Biochemist: The target is a deoxynucleoside kinase domain-containing protein from Bacillota: MENQNSVQIVVDGVTGVGKSSLVKIISEEFGLKPFNEMFDDENRLLHKFFYDRERWAFPMQTNFLTNRFKQYKQAMKIGRAVMDRSIYSDRIFARMYLEQGYLSTEEYAVYKNLLYTLLEQIYPPHLLVYLKVDTDEAIRRIHKRGRPDEIAVEREYWDMLNQFYENNYKDFNLGKLLKIEVDHLDYVHLYEDKAFILNQIKQALNSNEKYIV

The starting minibinder is: MSLAEIMEDFLESLEQDLKEQLEKTGDPNDPKAQRLKRQIKLVEPIIEFAKENDDESDNLYIFEGFDLS

Backbone model:
Amino acid sequence: MENQNSVQIVVDGVTGVGKSSLVKIISEEFGLKPFNEMFDDENRLLHKFFYDRERWAFPMQTNFLTNRFKQYKQAMKIGRAVMDRSIYSDRIFARMYLEQGYLSTEEYAVYKNLLYTLLEQIYPPHLLVYLKVDTDEAIRRIHKRGRPDEIAVEREYWDMLNQFYENNYKDFNLGKLLKIEVDHLDYVHLYEDKAFILNQIKQALNSNEKYIV
Amino acid sequence: MSLAEIMEDFLESLEQDLKEQLEKTGDPNDPKAQRLKRQIKLVEPIIEFAKENDDESDNLYIFEGFDLS
């Protein structure tokens, strides 16, 4: 069953893995409208969360979830879109905040109920592309990119984020998944690597299999 | 839709689910009904906060997901 109004491709992966670059490449190759990861910090909840994480994590996370839902519905209405992350990865961050003690188990249970209530109102992307990278390579790419806020973050955070990403996609059943190990790929600068990743994506879009390596 | 509107719709769905569960079981101490009551109590303050701080403009910012640290 094809839903022609659903998002074509969602690109997901840990910070620094190259999602935005791949979204641009996919947009140009397949003629898709790109959607960057964007949030409306309405009510200044992100700021409040930074100041007092345990008090504001739950309102902040519900705000992010609803913004991802709104953005996804806009992209779904267009249909021919490629997104840099989406509502389908939102639970990764909520689960991390639960692990860090910023969300209580009751708050997390409400979050999950809200998430699945919203998911009932949308269709999954035709393809979710998960870019997998080892933590060491992710850190190397983050440092090469040179964003000061990212460089200041300790290794333990990147390890945790990578583990939560892997756990989320280990048994992913919310849509069709293509997992690409990108530790040794430079699809921005090397034509062969770009051609390889685009071919994997093209094959996955035409496949009936739900999990493709 | 605003945060307040989305959360109000969610609250209405929780309240309807609670009503249906209580009618089905006839038991105010039903475990599912008790969970729904707790969820409603967690949602209500978010709606109040969102209404007090509601803004008409849709201001979208690019965010990487880790800038919270």

Structural biologist: All structures and binding effects here are predictions, not measurements, and could be wrong.

Biochemist: How would you rate the swap Q39M in the binder?

Structural biologist: Harmful, most likely. Q39, in helix 2, rests against the target's V110 and hydrogen-bonds to its N113. Methionine lacks the amide, which may matter beside that polar residue. The mutant has no reliable placement, so the starting sequence remains the working design.

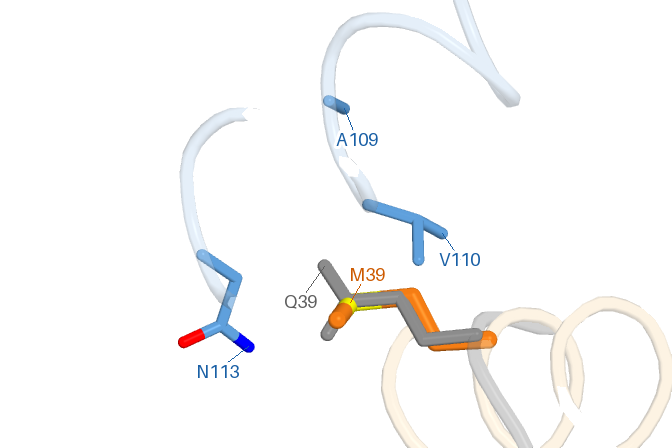
Q39M on the earlier pose, with the old side chain gray, the new one orange and target residues A109, V110 and N113 blue. Dashes in these pictures mark polar contacts in a single prediction; only those that persist from model to model count as bonds in the text.

Biochemist: True or false: F10Y would boost affinity.

Structural biologist: False; predicted affinity goes down. F10, in helix 1, lies against the target's N113, L114 and T117. Tyrosine's extra hydroxyl may be hard to accommodate there, though the mutant's position is too uncertain to tell. F10 stays.

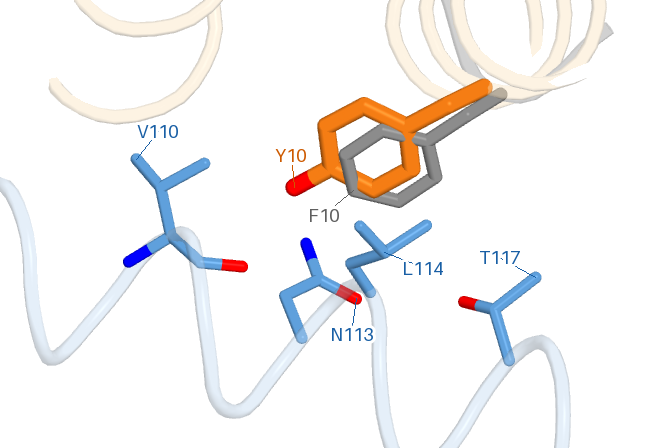
F10Y on the earlier pose, beside target residues N113, L114 and T117.

Biochemist: If F49Q were built, would it beat the working design?

Structural biologist: Probably not; they'd be even. The helix 2 ring covers the target's N43, L45, K48 and W56, whereas glutamine only grazes L45 and P59 as the binder shifts. The contacts don't explain why that costs so little. A tie leaves the working design unchanged.

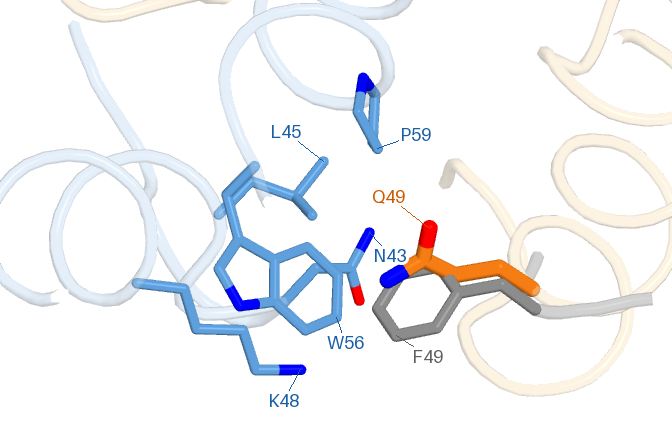
F49Q with target residues N43, L45, K48, W56 and P59.

Biochemist: What does Q39K do to affinity?

Structural biologist: Reduces it, by prediction. Lysine can donate hydrogen bonds, but it is longer than glutamine and charged, which may suit the spot by the target's V110 and N113 poorly. No dependable binding arrangement emerges, and Q39 stays.

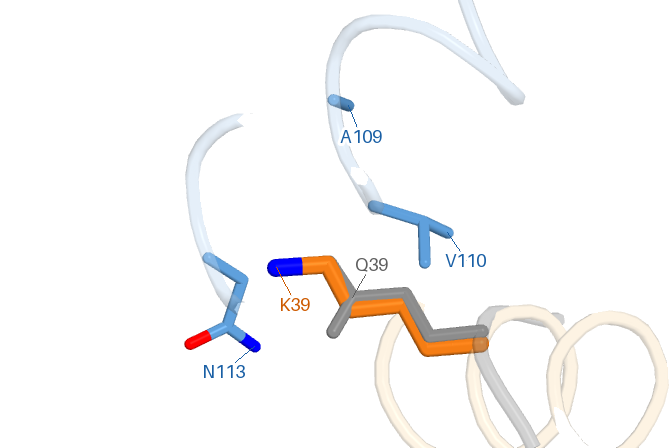
Q39K on the earlier pose, beside target residues A109, V110 and N113.

Biochemist: What is the expected outcome of I6V?

Structural biologist: Probably unchanged binding. Isoleucine in helix 1 meets the target's T66 and K70; with the smaller valine, the binder shifts and this position meets L118 and Q121 instead. The hydrogen bond from binder Q39 to target N113 also goes, so it seems dispensable. The swap isn't kept.

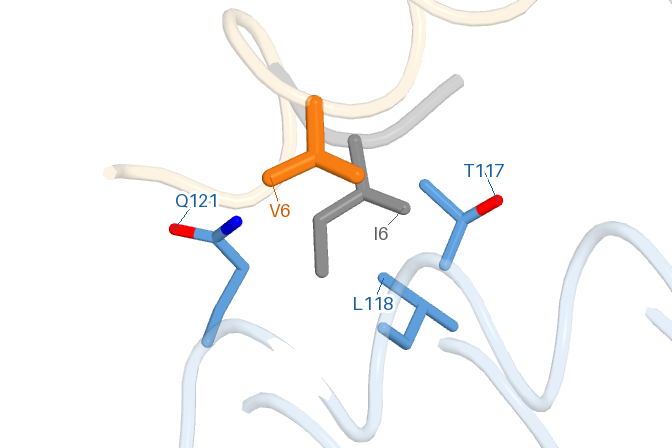
I6V in the new pose, near target residues T117, L118 and Q121.

Biochemist: How do you rate L68A?

Structural biologist: Neutral, most likely. L68, in the binder's tail, touches the target's Y97, and its backbone hydrogen-bonds to target R53. Alanine holds neither contact. The binder shifts and its Q39 bonds to target E106 instead of N113. The tail's grip appears expendable, but L68 stays.

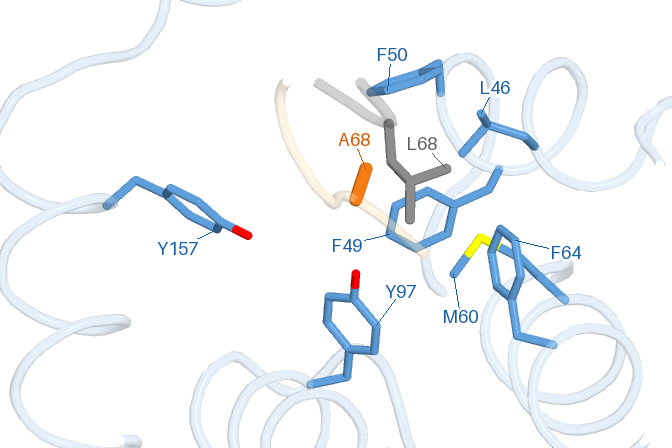
L68A among target residues including L46, F49, F50 and Y97.

Biochemist: True or false: F63G would raise affinity.

Structural biologist: False; predicted affinity stays level. This loop phenylalanine only brushes the target's L46, and glycine only brushes E37, so there was presumably little to lose. The working design keeps F63.

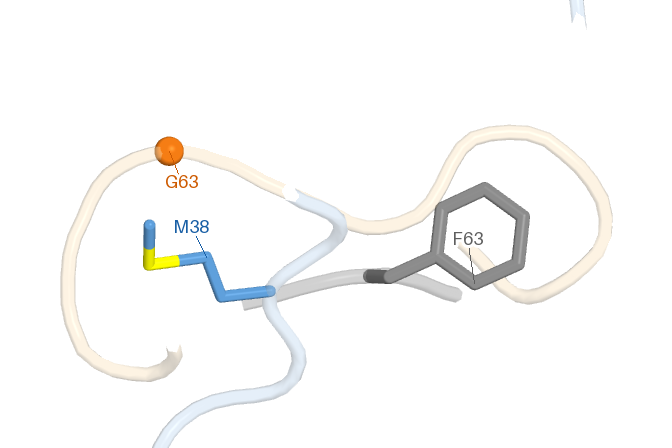
F63G in the new pose, beside target residue M38.

Biochemist: Would a Q39Y mutant outdo the working design?

Structural biologist: Probably not; it would fall short, and its placement is uncertain. Methionine, lysine and now tyrosine all do worse against the target's V110 and N113. Since the hydrogen bond can be lost harmlessly, I infer that glutamine's size and neutral polarity together suit this spot. Q39 stays.

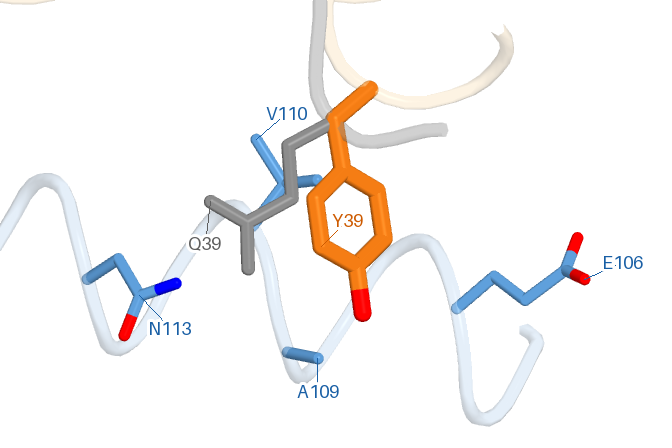
Q39Y with target residues E106, A109, V110 and N113.

Biochemist: What does R38P do to affinity?

Structural biologist: Leaves it alone, in the prediction. R38, in helix 2, forms a salt bridge with the target's E106. Proline makes no lasting contact and usually strains a helix, yet the binder shifts and its I62 reaches target E37, perhaps compensating. The swap isn't adopted.

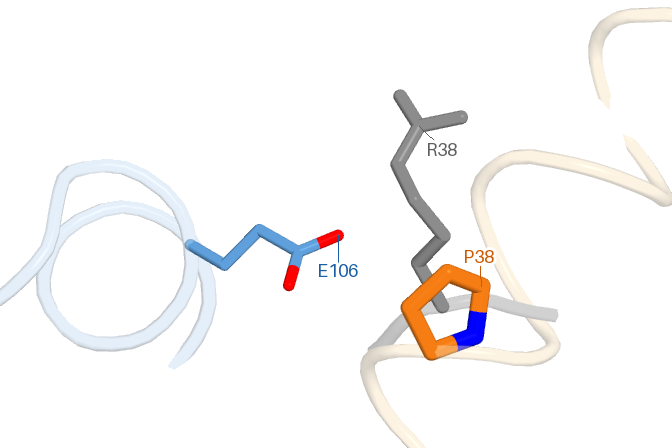
R38P beside target residue E106.

Biochemist: And the expected outcome of R38T?

Structural biologist: Probably diminished binding, with no trustworthy model of the complex. Threonine can't form the salt bridge to target E106, but neither could proline, so that loss alone doesn't explain the drop. R38 stays.

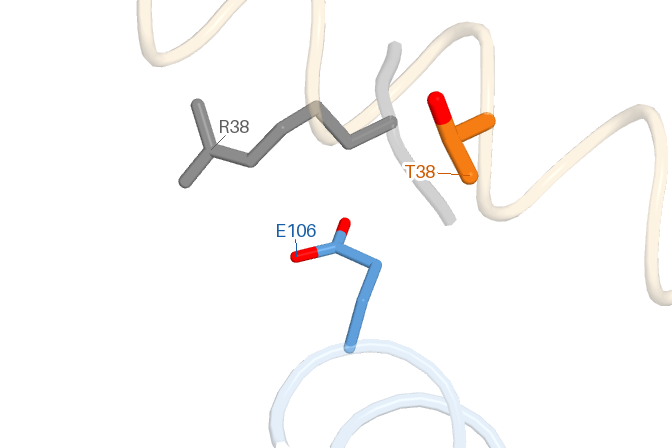
R38T beside target residue E106.

Biochemist: What's your rating of A50L?

Structural biologist: Harmful, most likely. A50, in helix 2, makes only glancing contact with the target's N43. Leucine may be too bulky for that gap, although the mutant can't be positioned well enough to show a clash. Alanine stays.

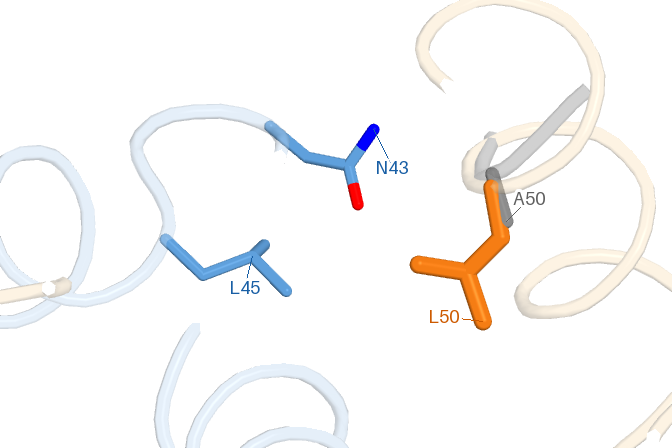
A50L on the earlier pose, near target residues N43 and L45.

Biochemist: True or false: L60N would strengthen binding.

Structural biologist: False; computed affinity stays level. L60, in helix 3, skims the target's M38, F39 and D40, and asparagine makes no persistent contact. Such light hydrophobic contact apparently contributes little. We still have the starting sequence.

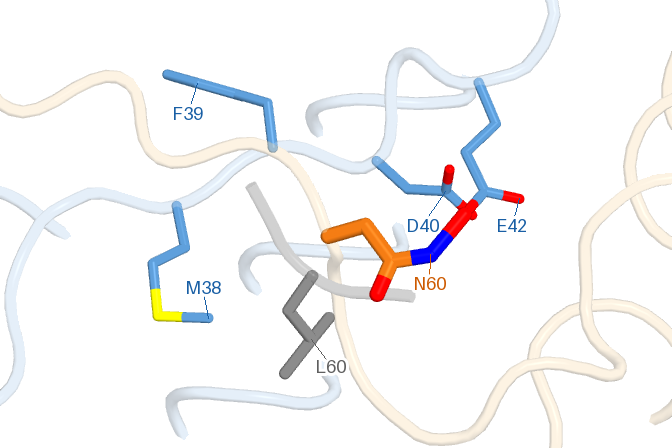
L60N with target residues M38, F39, D40 and E42.

Biochemist: If I46V were built, would it beat the working design?

Structural biologist: Most likely, yes. Both side chains sit in helix 2 against the target's F58 and P59. Valine keeps that hydrophobic contact with one carbon fewer, perhaps fitting more comfortably. An unfavorable approach between binder D54 and target E42 also disappears, but it did so in neutral mutants too. V46 enters the working design.

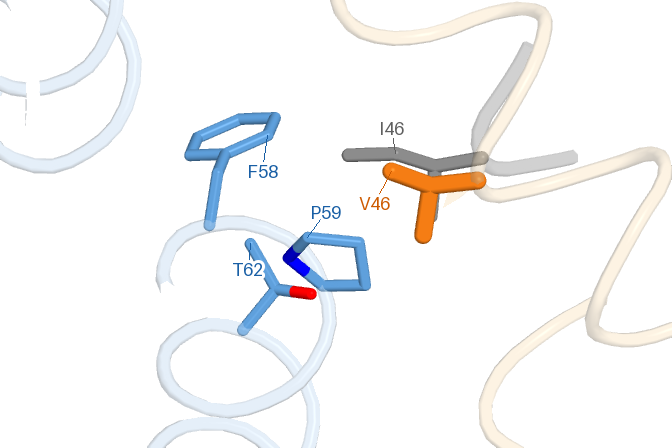
I46V against target residues F58, P59 and T62.

Biochemist: What does S13M do to affinity?

Structural biologist: Raises it, by prediction. Serine here in helix 1 has no consistent target contact, while methionine reaches the target's T117. The longer, nonpolar side chain plausibly extends the patch covered by the binder's F10. M13 is carried forward with V46.

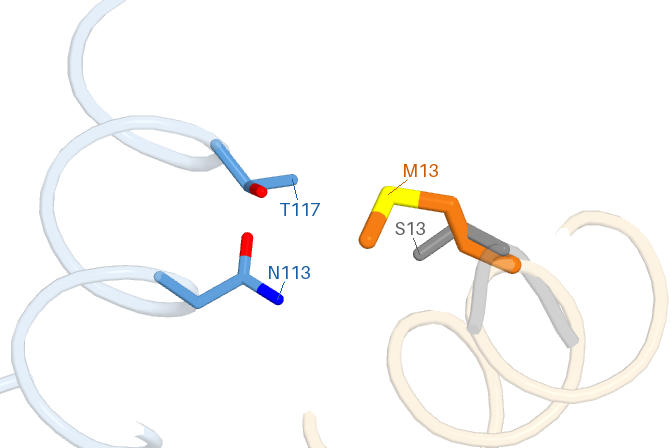
S13M near target residues N113 and T117.

Biochemist: What outcome is expected from N59S?

Structural biologist: Probably unchanged binding. In helix 3, asparagine lightly touches the target's F39 and D41, and serine F39 and D40. The binder's F63 also loses contact with target F39, L46 and F64, so this region seems forgiving. N59 stays.

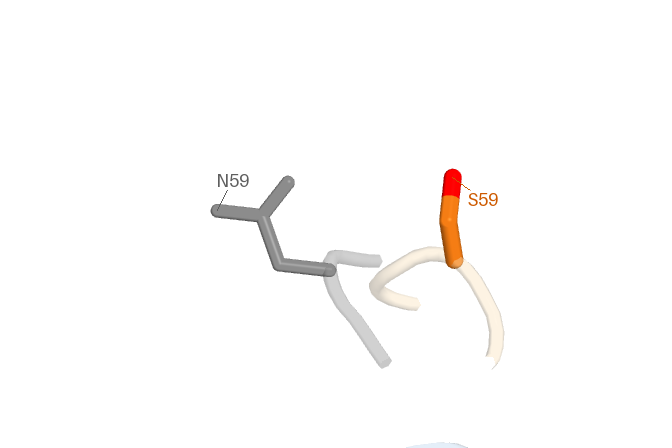
N59S, with no target residue close enough to be drawn.

Biochemist: How would you rate L3F?

Structural biologist: Beneficial, most likely, and by a large margin. Phenylalanine meets the same target residues as leucine did from helix 1: T62, N63 and T66. Its broad ring may cover them more fully. The binder also shifts, giving up backbone hydrogen bonds to target K70 and F39, so the gain may not be purely local. F3 joins the working design.

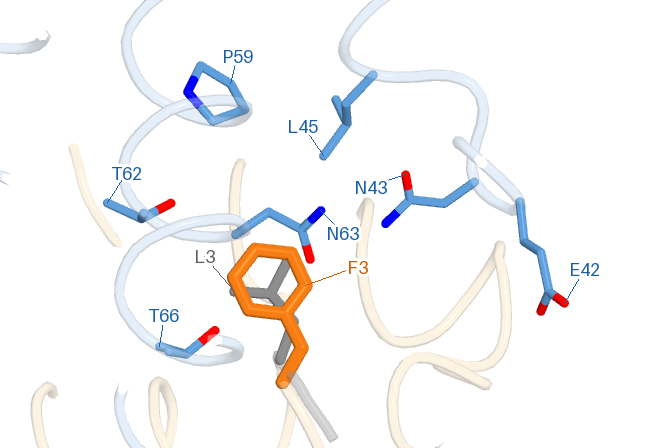
L3F among target residues including P59, T62, N63 and T66.

Biochemist: True or false: F10W would boost affinity.

Structural biologist: False; predicted affinity falls sharply, and the complex can't be modelled with confidence. F10 now nestles against the target's V110, N113 and L114. Tryptophan, like tyrosine, adds bulk and a polar group, so this site probably has little tolerance for one or both. F10 stays.

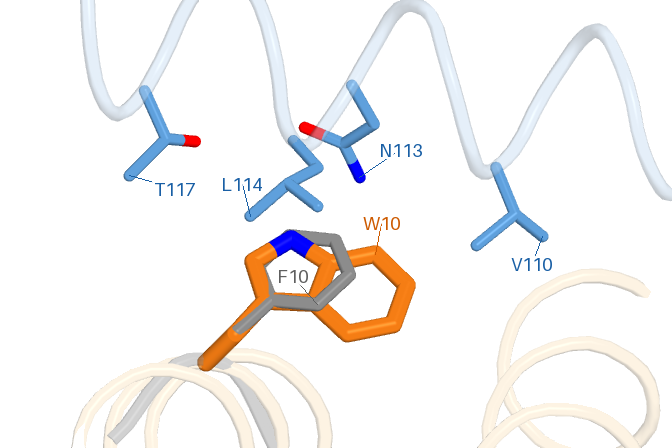
F10W on the earlier pose, beside target residues V110, N113, L114 and T117.

Biochemist: Which design comes out best overall?

Structural biologist: The one carrying I46V, S13M and L3F. It is predicted to bind far better than the start, with a confidently modelled interface: MSFAEIMEDFLEMLEQDLKEQLEKTGDPNDPKAQRLKRQIKLVEPVIEFAKENDDESDNLYIFEGFDLS

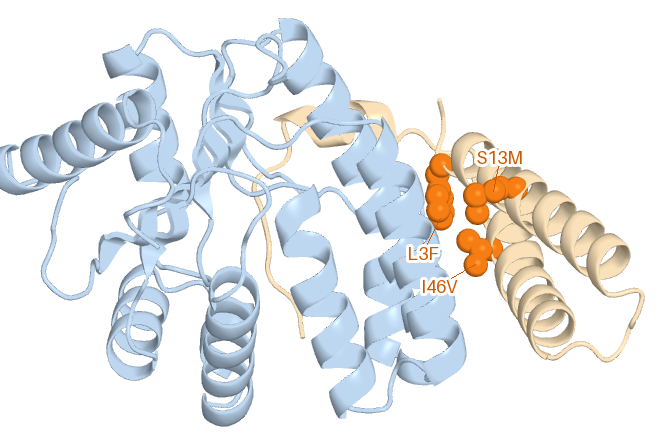
The final complex, with the target pale blue, the binder pale orange and the changed side chains as orange spheres.

Biochemist: So what does this target want from a binder?

Structural biologist: The predictions favor mostly nonpolar side chains, carefully sized, on two helices. On helix 1, they favor phenylalanine at position 3 against the target's T62, N63 and T66, and phenylalanine at 10 against V110, N113 and L114. The binder's I6 and M7 fill in between. Methionine is favored over serine at 13, though its touch on target T117 isn't among the final model's main contacts.

On helix 2, they favor compact valine at 46 against target F58 and P59, and glutamine at 39 against V110. The binder's L42 lies along target E106 and E107, and its R38 pairs with E106. Binder F49, helix 3 and the tail also contact the target, but the swaps tried there made little predicted difference.

They disfavor tyrosine or tryptophan at binder position 10, methionine, lysine or tyrosine at 39, threonine at 38 and leucine at 50. Extra bulk appears to help at 3 and 13, while 10, 46 and 50 seem to have little room to spare.